The target is a DNA gyrase/topoisomerase IV subunit A-like protein from Nocardioides aurantiacus, or possibly one domain of it: MAMASNDDGEQIWAKQERLTLLDALIAATSRRDEVFAVLSRSEDPERAVSELRQLLSIEEIPARAIVDLQLRRFTSGERQKLADMRAELLSELD

The starting binder is a nanobody: EVQLVESGGGVVQPGGSLRLSCVASRIDFRFTSYAWYRQTPGNQRDWLATITASGRTKYADSVKGRFTVSRDNAKNTVYLQMNSLRPEDTALYYCRDYGDKYWGQGTLVTVSS

The two are predicted to dock like this:
């Protein structure tokens, strides 16, 4: 099913999946001390992914996205960009 | 700055195959969705395929079974494998980044005998 594009033609199910990823990234950058504690004690990235899934109650793909974040995403401006992207995406799903 | 660079276009005979690539310059865009579109002169861009960060895909009926979209998140690259190409597949092919809503410059595919 192709959506009638009034924003950019992205399908609803793809938007919903992207929303799930955004929520995970926003949670991670909010709970950054807990996330970095996991990273600091993890032997390797695979262990970190596993622990982040439990810490944040998320699935594997969002957890891998968190492990792969550039540190700049934790700055206040970049966190605001994530929040803005989420708000825009929600309005598109409305 | 986000840049999307499509490549892999060219001239091919009907029934042939091509693989297009779309490389995103930013390493942390692996968590966004990408799509392929194509455009012929005087017409709007037609959606062809979408792939999400988790690898879920969907295709337009016109290309289902002939085209396959895939991604390599480690390389920030999205691919479009095009098989059984037809003259009506001749178009400028674009990659779309749904995260920051960028378009690439396009790569030309010409299917002719």
């Amino acid at each position: 099913m192709a959506m009638a594009s009034n924003d950019d033609g992205e399908q609803i199910w793809a938007k919903q999946e992207r929303l799930t990823l955004l929520d995970a990234l926003i949670a991670a950058t909010s709970r950054r001390d807990e996330v970095f504690a996991v990273l600091s004690r993890s032997e390797d990235p695979e262990r970190a992914v596993s622990e982040l899934r439990q810490l944040l109650s998320i699935e594997e793909i969002p957890a891998r996205a968190i492990v792969d974040l550039q540190l700049r995403r934790f700055t206040s401006g970049e966190r605001q960009k994530l929040a803005d992207m989420r708000a825009e995406l929600l309005s598109e799903l409305d | 700055e986000v840049q999307l660079v499509e490549s892999g276009g060219g001239v091919v005979q009907p029934g042939g195959s091509l693989r297009l690539s779309c490389v995103a310059s930013r390493i942390d865009f692996r968590f966004t969705s990408y799509a392929w579109y194509r455009q012929t002169p005087g017409n709007q861009r037609d959606w062809l395929a979408t792939i999400t960060a988790s690898g879920r895909t969907k295709y337009a009926d016109s290309v289902k079974g002939r085209f396959t979209v895939s991604r390599d998140n480690a390389k920030n690259t999205v691919y479009l494998q095009m098989n059984s190409l037809r003259p009506e597949d001749t178009a400028l092919y674009y990659c779309r980044d749904y995260g920051d809503k960028y378009w690439g410059q396009g790569t030309l595919v010409t299917v002719s005998s």

The site is largely helical, mixing the target's charged Glu10, Glu17 and Arg73 with hydrophobic Trp13, Leu21 and Ile61. Numbering is sequential along each chain, rather than by an antibody scheme. Every structure and outcome here is computed, not measured. Each trial edits the current lead, initially the starting nanobody.

What happens on changing serine 54 to leucine and threonine 57 to alanine, both in CDR2?

The pair is computed to be favorable and becomes the current lead. Ser54 hydrogen-bonds to the target's Glu17 and touches Ile61; leucine trades those bonds for packing against Glu17, Thr20, Leu21, Ile61 and Pro62. Position 57 only grazes target Trp13 either way. Filling a mostly hydrophobic patch probably helps, but the binder also shifts, and neither edit is isolated.

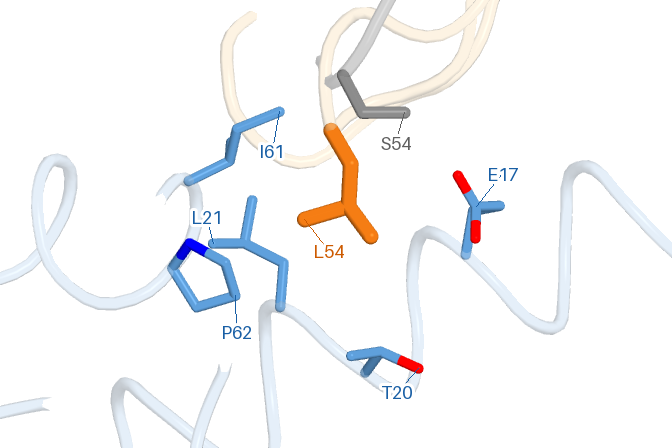
Serine 54 to leucine, with the old side chain gray, the new one orange, and target Glu17, Thr20, Leu21, Ile61 and Pro62 blue. Each close-up shows one of several predicted models, with close polar atoms joined by dashes; the text goes by what most predictions agree on, which may be fewer bonds.

How does the design respond to serine 33 to aspartate, alanine 53 to lysine and arginine 96 to aspartate?

The set is computed to be strongly unfavorable, with no reliable binding arrangement. In the current lead, Ser33 in CDR1 hydrogen-bonds to the target's Ala14 backbone, Ala53 lies against Arg18, and Arg96 in CDR3 brushes Gln11. Crowding or lysine–arginine repulsion could be responsible.

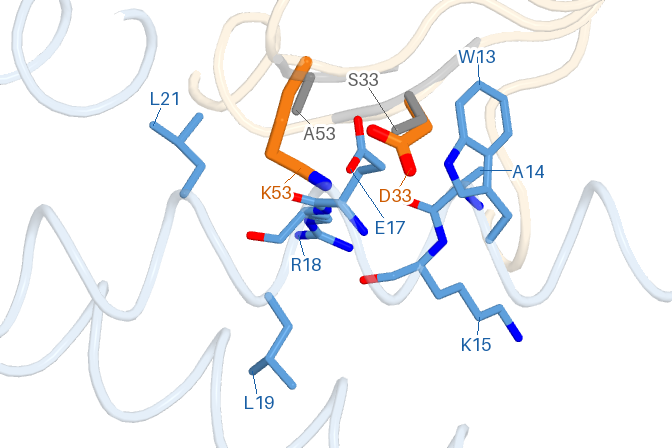
Alanine 53 to lysine and serine 33 to aspartate, laid onto the earlier pose near target Ala14 and Arg18.

What about phenylalanine 31 to leucine, in CDR1?

This edit is computed to be favorable and is carried forward. Phenylalanine rests on the target's Leu25, Arg73, Leu82 and Met85; leucine meets Leu21 and Met85 and keeps the backbone hydrogen bond to Arg18. The smaller hydrophobic side chain may simply fit better.

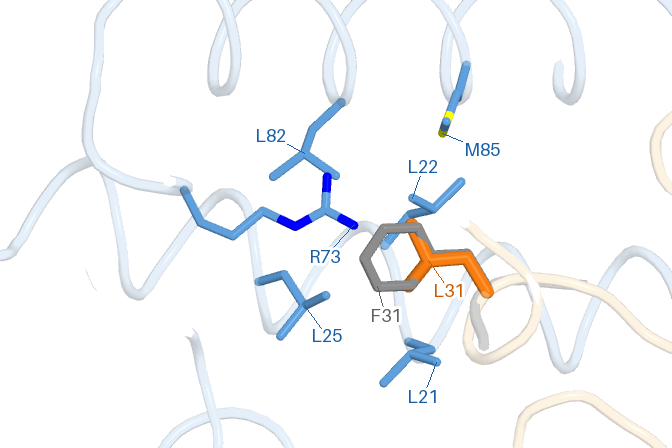
Phenylalanine 31 to leucine among target Leu21, Leu25, Arg73, Leu82 and Met85.

Next door, what does arginine 30 to alanine do?

The computed effect is neutral, so the current lead stands. Arginine leans on the target's Ala65, while alanine hardly reaches Leu21, suggesting that the long side chain adds little.

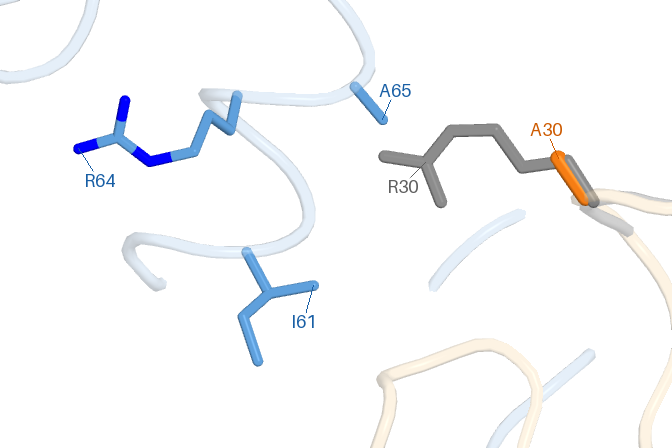
Arginine 30 to alanine near target Ile61, Arg64 and Ala65.

How does aspartate 28 to valine fare?

It is computed to be unfavorable and is dropped. Both CDR1 side chains touch the target's Met85, but binder Leu31 loses its hydrogen bond to Arg18, and binder Ser33 switches from Ala14 to Glu10. Aspartate may help position the loop.

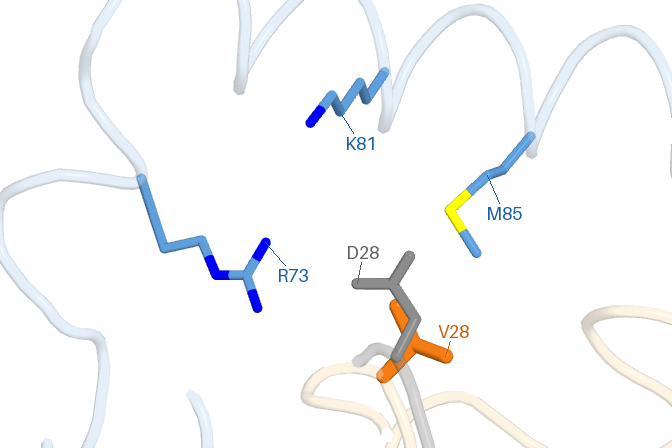
Aspartate 28 to valine near target Arg73, Lys81 and Met85.

What follows from leucine 31 to asparagine?

Asparagine is computed to be strongly unfavorable. The backbone bond to the target's Arg18 survives, but packing on Leu21 and Met85 disappears, probably because a polar amide suits these oily neighbors poorly.

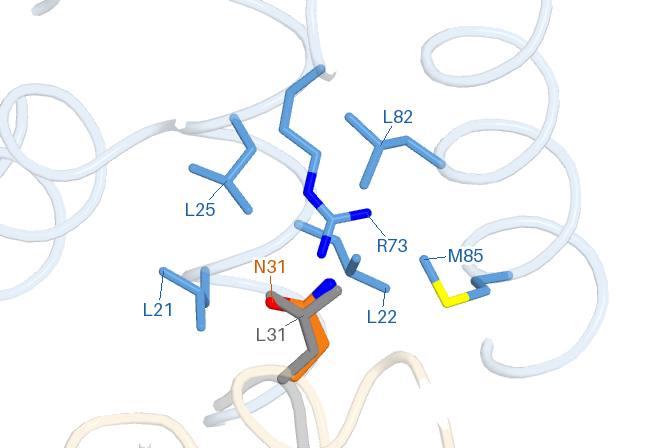
Leucine 31 to asparagine beside target Leu21 and Met85.

What is the effect of arginine 30 to isoleucine, alanine 57 to tyrosine and arginine 96 to serine?

Together they are computed to be unfavorable. Ile30 leaves the target's Ala65 and merely skims Leu21, Tyr57 engages Trp13 no more than alanine does, and Ser96 loses a faint touch on Gln11. These marginal contacts do not explain the decline.

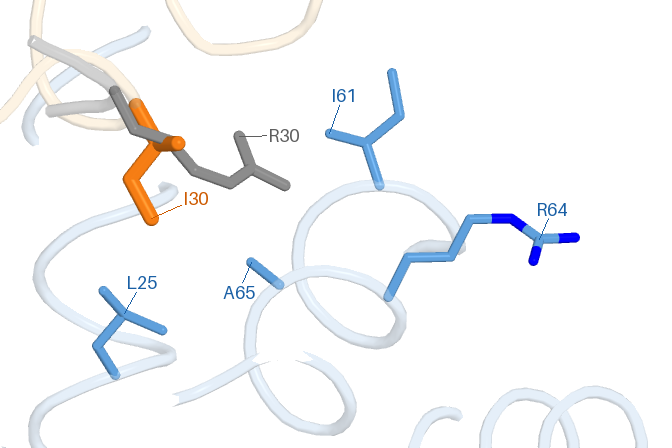
Arginine 30 to isoleucine near target Leu25, Ile61 and Ala65.

And threonine 50 to arginine, with arginine 96 to glutamine and lysine 101 to glutamine?

This combination is computed to be strongly unfavorable, and its placement on the target is uncertain. Thr50 in CDR2 normally hydrogen-bonds to the target's Glu10 and lies against Trp13, where arginine may be too bulky. Removing Lys101's like charge near target Lys15 brings no rescue.

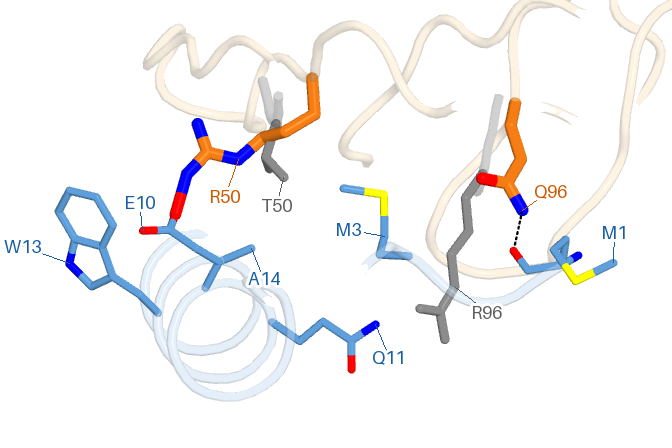
Threonine 50 to arginine and arginine 96 to glutamine near target Glu10, Gln11 and Trp13.

What comes of tyrosine 98 to glycine, in CDR3?

The edit is computed to make little difference and is not kept. Tyrosine hydrogen-bonds to the target's Glu10 and covers Gln11 and Ala14; glycine scarcely touches the target. The binder shifts and its Thr52 meets Ala14, perhaps compensating.

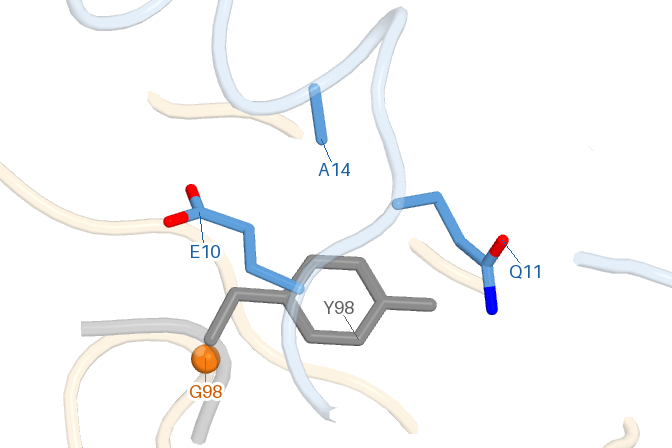
Tyrosine 98 to glycine beside target Glu10, Gln11 and Ala14.

How do arginine 30 to isoleucine and threonine 50 to isoleucine fare together?

The computed result is unfavorable. Ile30 again only skims the target's Leu21. Ile50 still contacts Glu10 and Trp13 but has no hydroxyl to bond with Glu10, and binder Ser33 and Tyr98 lose hydrogen bonds too. Either edit could be responsible.

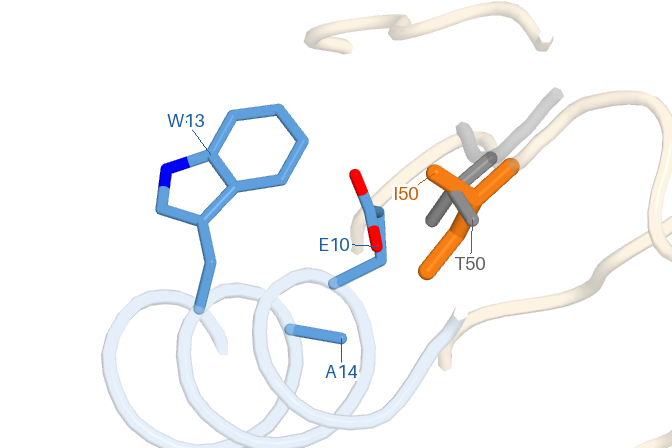
Threonine 50 to isoleucine beside target Glu10, Trp13 and Ala14.

What about leucine 54 to isoleucine?

The swap is computed to be strongly unfavorable, leaving no dependable model of the complex. Leucine nestles among the target's Thr20, Leu21, Ile61 and Pro62. Isoleucine is equally large but branches nearer the backbone, so shape probably matters here.

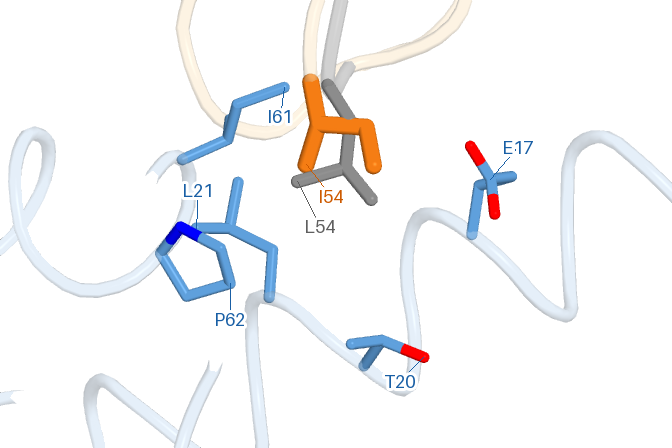
Leucine 54 to isoleucine among target Glu17, Thr20, Leu21, Ile61 and Pro62.

What happens with lysine 58 to arginine and tyrosine 98 to aspartate?

These edits are computed to be favorable, giving a new current lead. Arg58 in CDR2 keeps lysine's contact with the target's Trp13 and adds a salt bridge to Glu10. Asp98 leaves Glu10 and pairs with Arg18. Matched charges plausibly outweigh the hydrogen bonds to Glu10 lost by binder positions 50 and 98, though the credit cannot be divided.

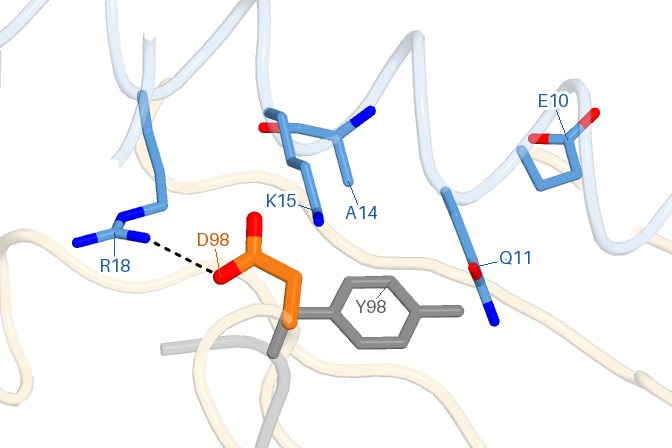
Tyrosine 98 to aspartate near target Glu10, Ala14 and Arg18.

How does the design take leucine 31 to methionine and threonine 50 to serine?

The pair is computed to be strongly unfavorable. Met31 keeps the target's Met85 but exchanges Leu21 for Leu22 and Leu25, while Ser50 loses hold of Trp13. Binder Ser33 also detaches from Ala14, so the damage may have several sources.

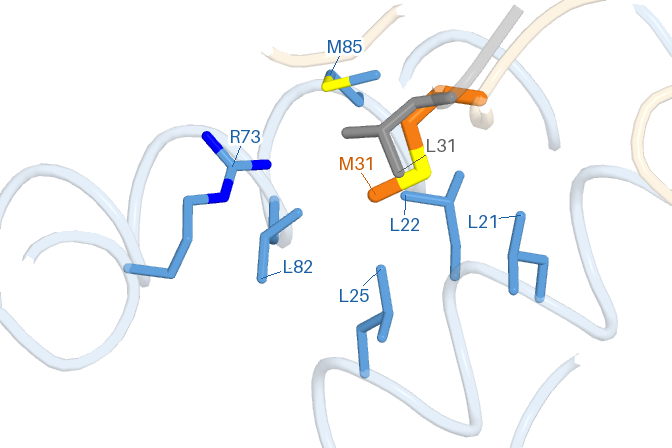
Leucine 31 to methionine among target Leu21, Leu22, Leu25 and Met85.

What does serine 33 to threonine do?

This small edit is computed to be strongly unfavorable. Threonine still touches the target's Ala14 but loses serine's bond to its backbone, and the binder's framework Tyr37 loses its bond to Asp7. The extra methyl group probably disturbs a close fit.

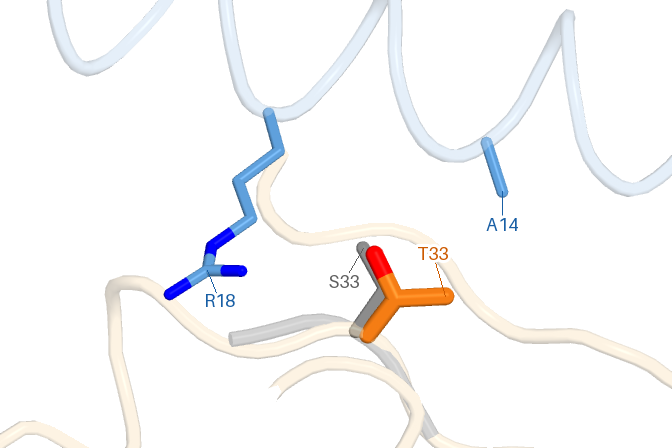
Serine 33 to threonine beside target Ala14 and Arg18.

What results from arginine 30 to alanine, threonine 52 to serine and glycine 99 to asparagine?

The trio is computed to be favorable and joins the current lead. Ser52 preserves threonine's packing on the target's Trp13 and hydrogen bond to Glu17, while positions 30 and 99 stay peripheral. Binder Leu31 gains contact with Arg73, and binder Arg56 with Ile61. Closer seating may contribute, but the edited residues' own contacts explain little.

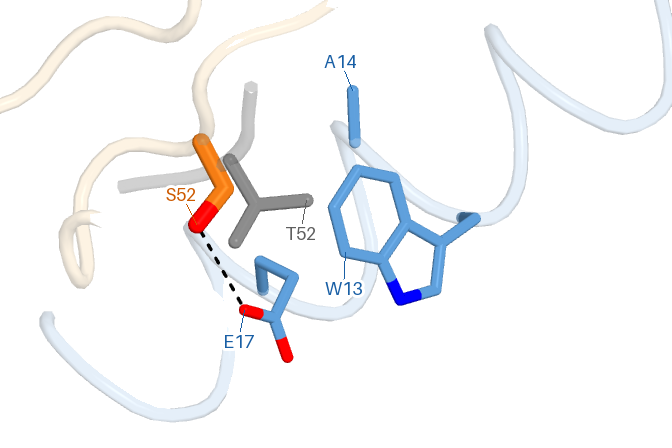
Threonine 52 to serine beside target Trp13, Ala14 and Glu17.

What about alanine 53 to glutamate with aspartate 98 to histidine?

The exchange is computed to be unfavorable. Glu53 gains a salt bridge to the target's Arg18, but His98 gives one up and hydrogen-bonds to Glu10 instead. Binder Asp28 and Leu31 also lose contact with Arg73, which may tip the balance.

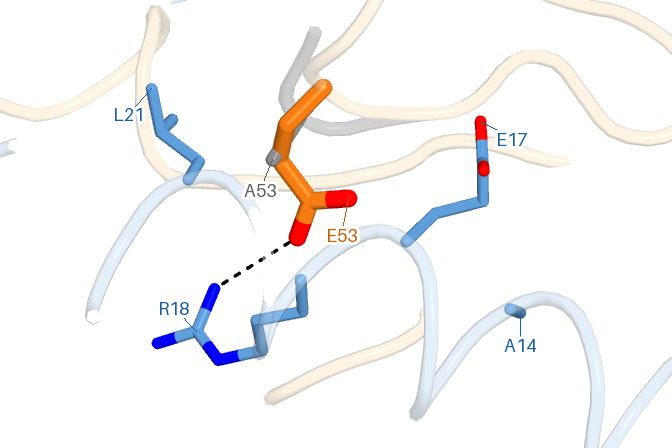
Alanine 53 to glutamate near target Glu17, Arg18 and Leu21.

The best design overall, computed to be far more favorable than the start and confidently modelled, carries Ala30, Leu31, Ser52, Leu54, Ala57, Arg58, Asp98 and Asn99: EVQLVESGGGVVQPGGSLRLSCVASRIDFALTSYAWYRQTPGNQRDWLATISALGRARYADSVKGRFTVSRDNAKNTVYLQMNSLRPEDTALYYCRDDNDKYWGQGTLVTVSS

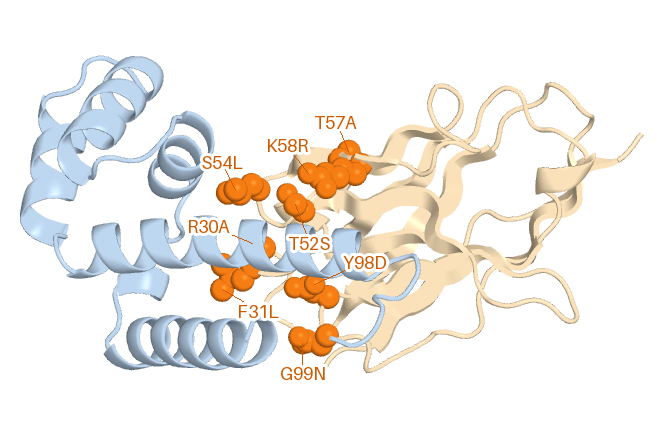
The final complex, with the target pale blue, the binder pale orange, and side chains that differ from the start as orange spheres.

Against this target, the predictions favor leucine at binder positions 31 and 54, flanking the target's Leu21 and reaching Met85 and Ile61 respectively. They favor small side chains against the helix: Ser33 bonding to the target's Ala14 backbone, Thr50 on Trp13, Ser52 bonding to Glu17, and Ala53 against Arg18. Around these sit complementary charges, with binder Asp28, Arg56, Arg58 and Asp98 pairing with target Arg73, Glu17, Glu10 and Arg18 respectively.

The clearest predicted liabilities are asparagine at binder position 31 and branching close to the backbone: valine at 28, threonine at 33 or isoleucine at 54. Long charged side chains at 50 and 53 also warrant caution, although they appear only alongside other edits.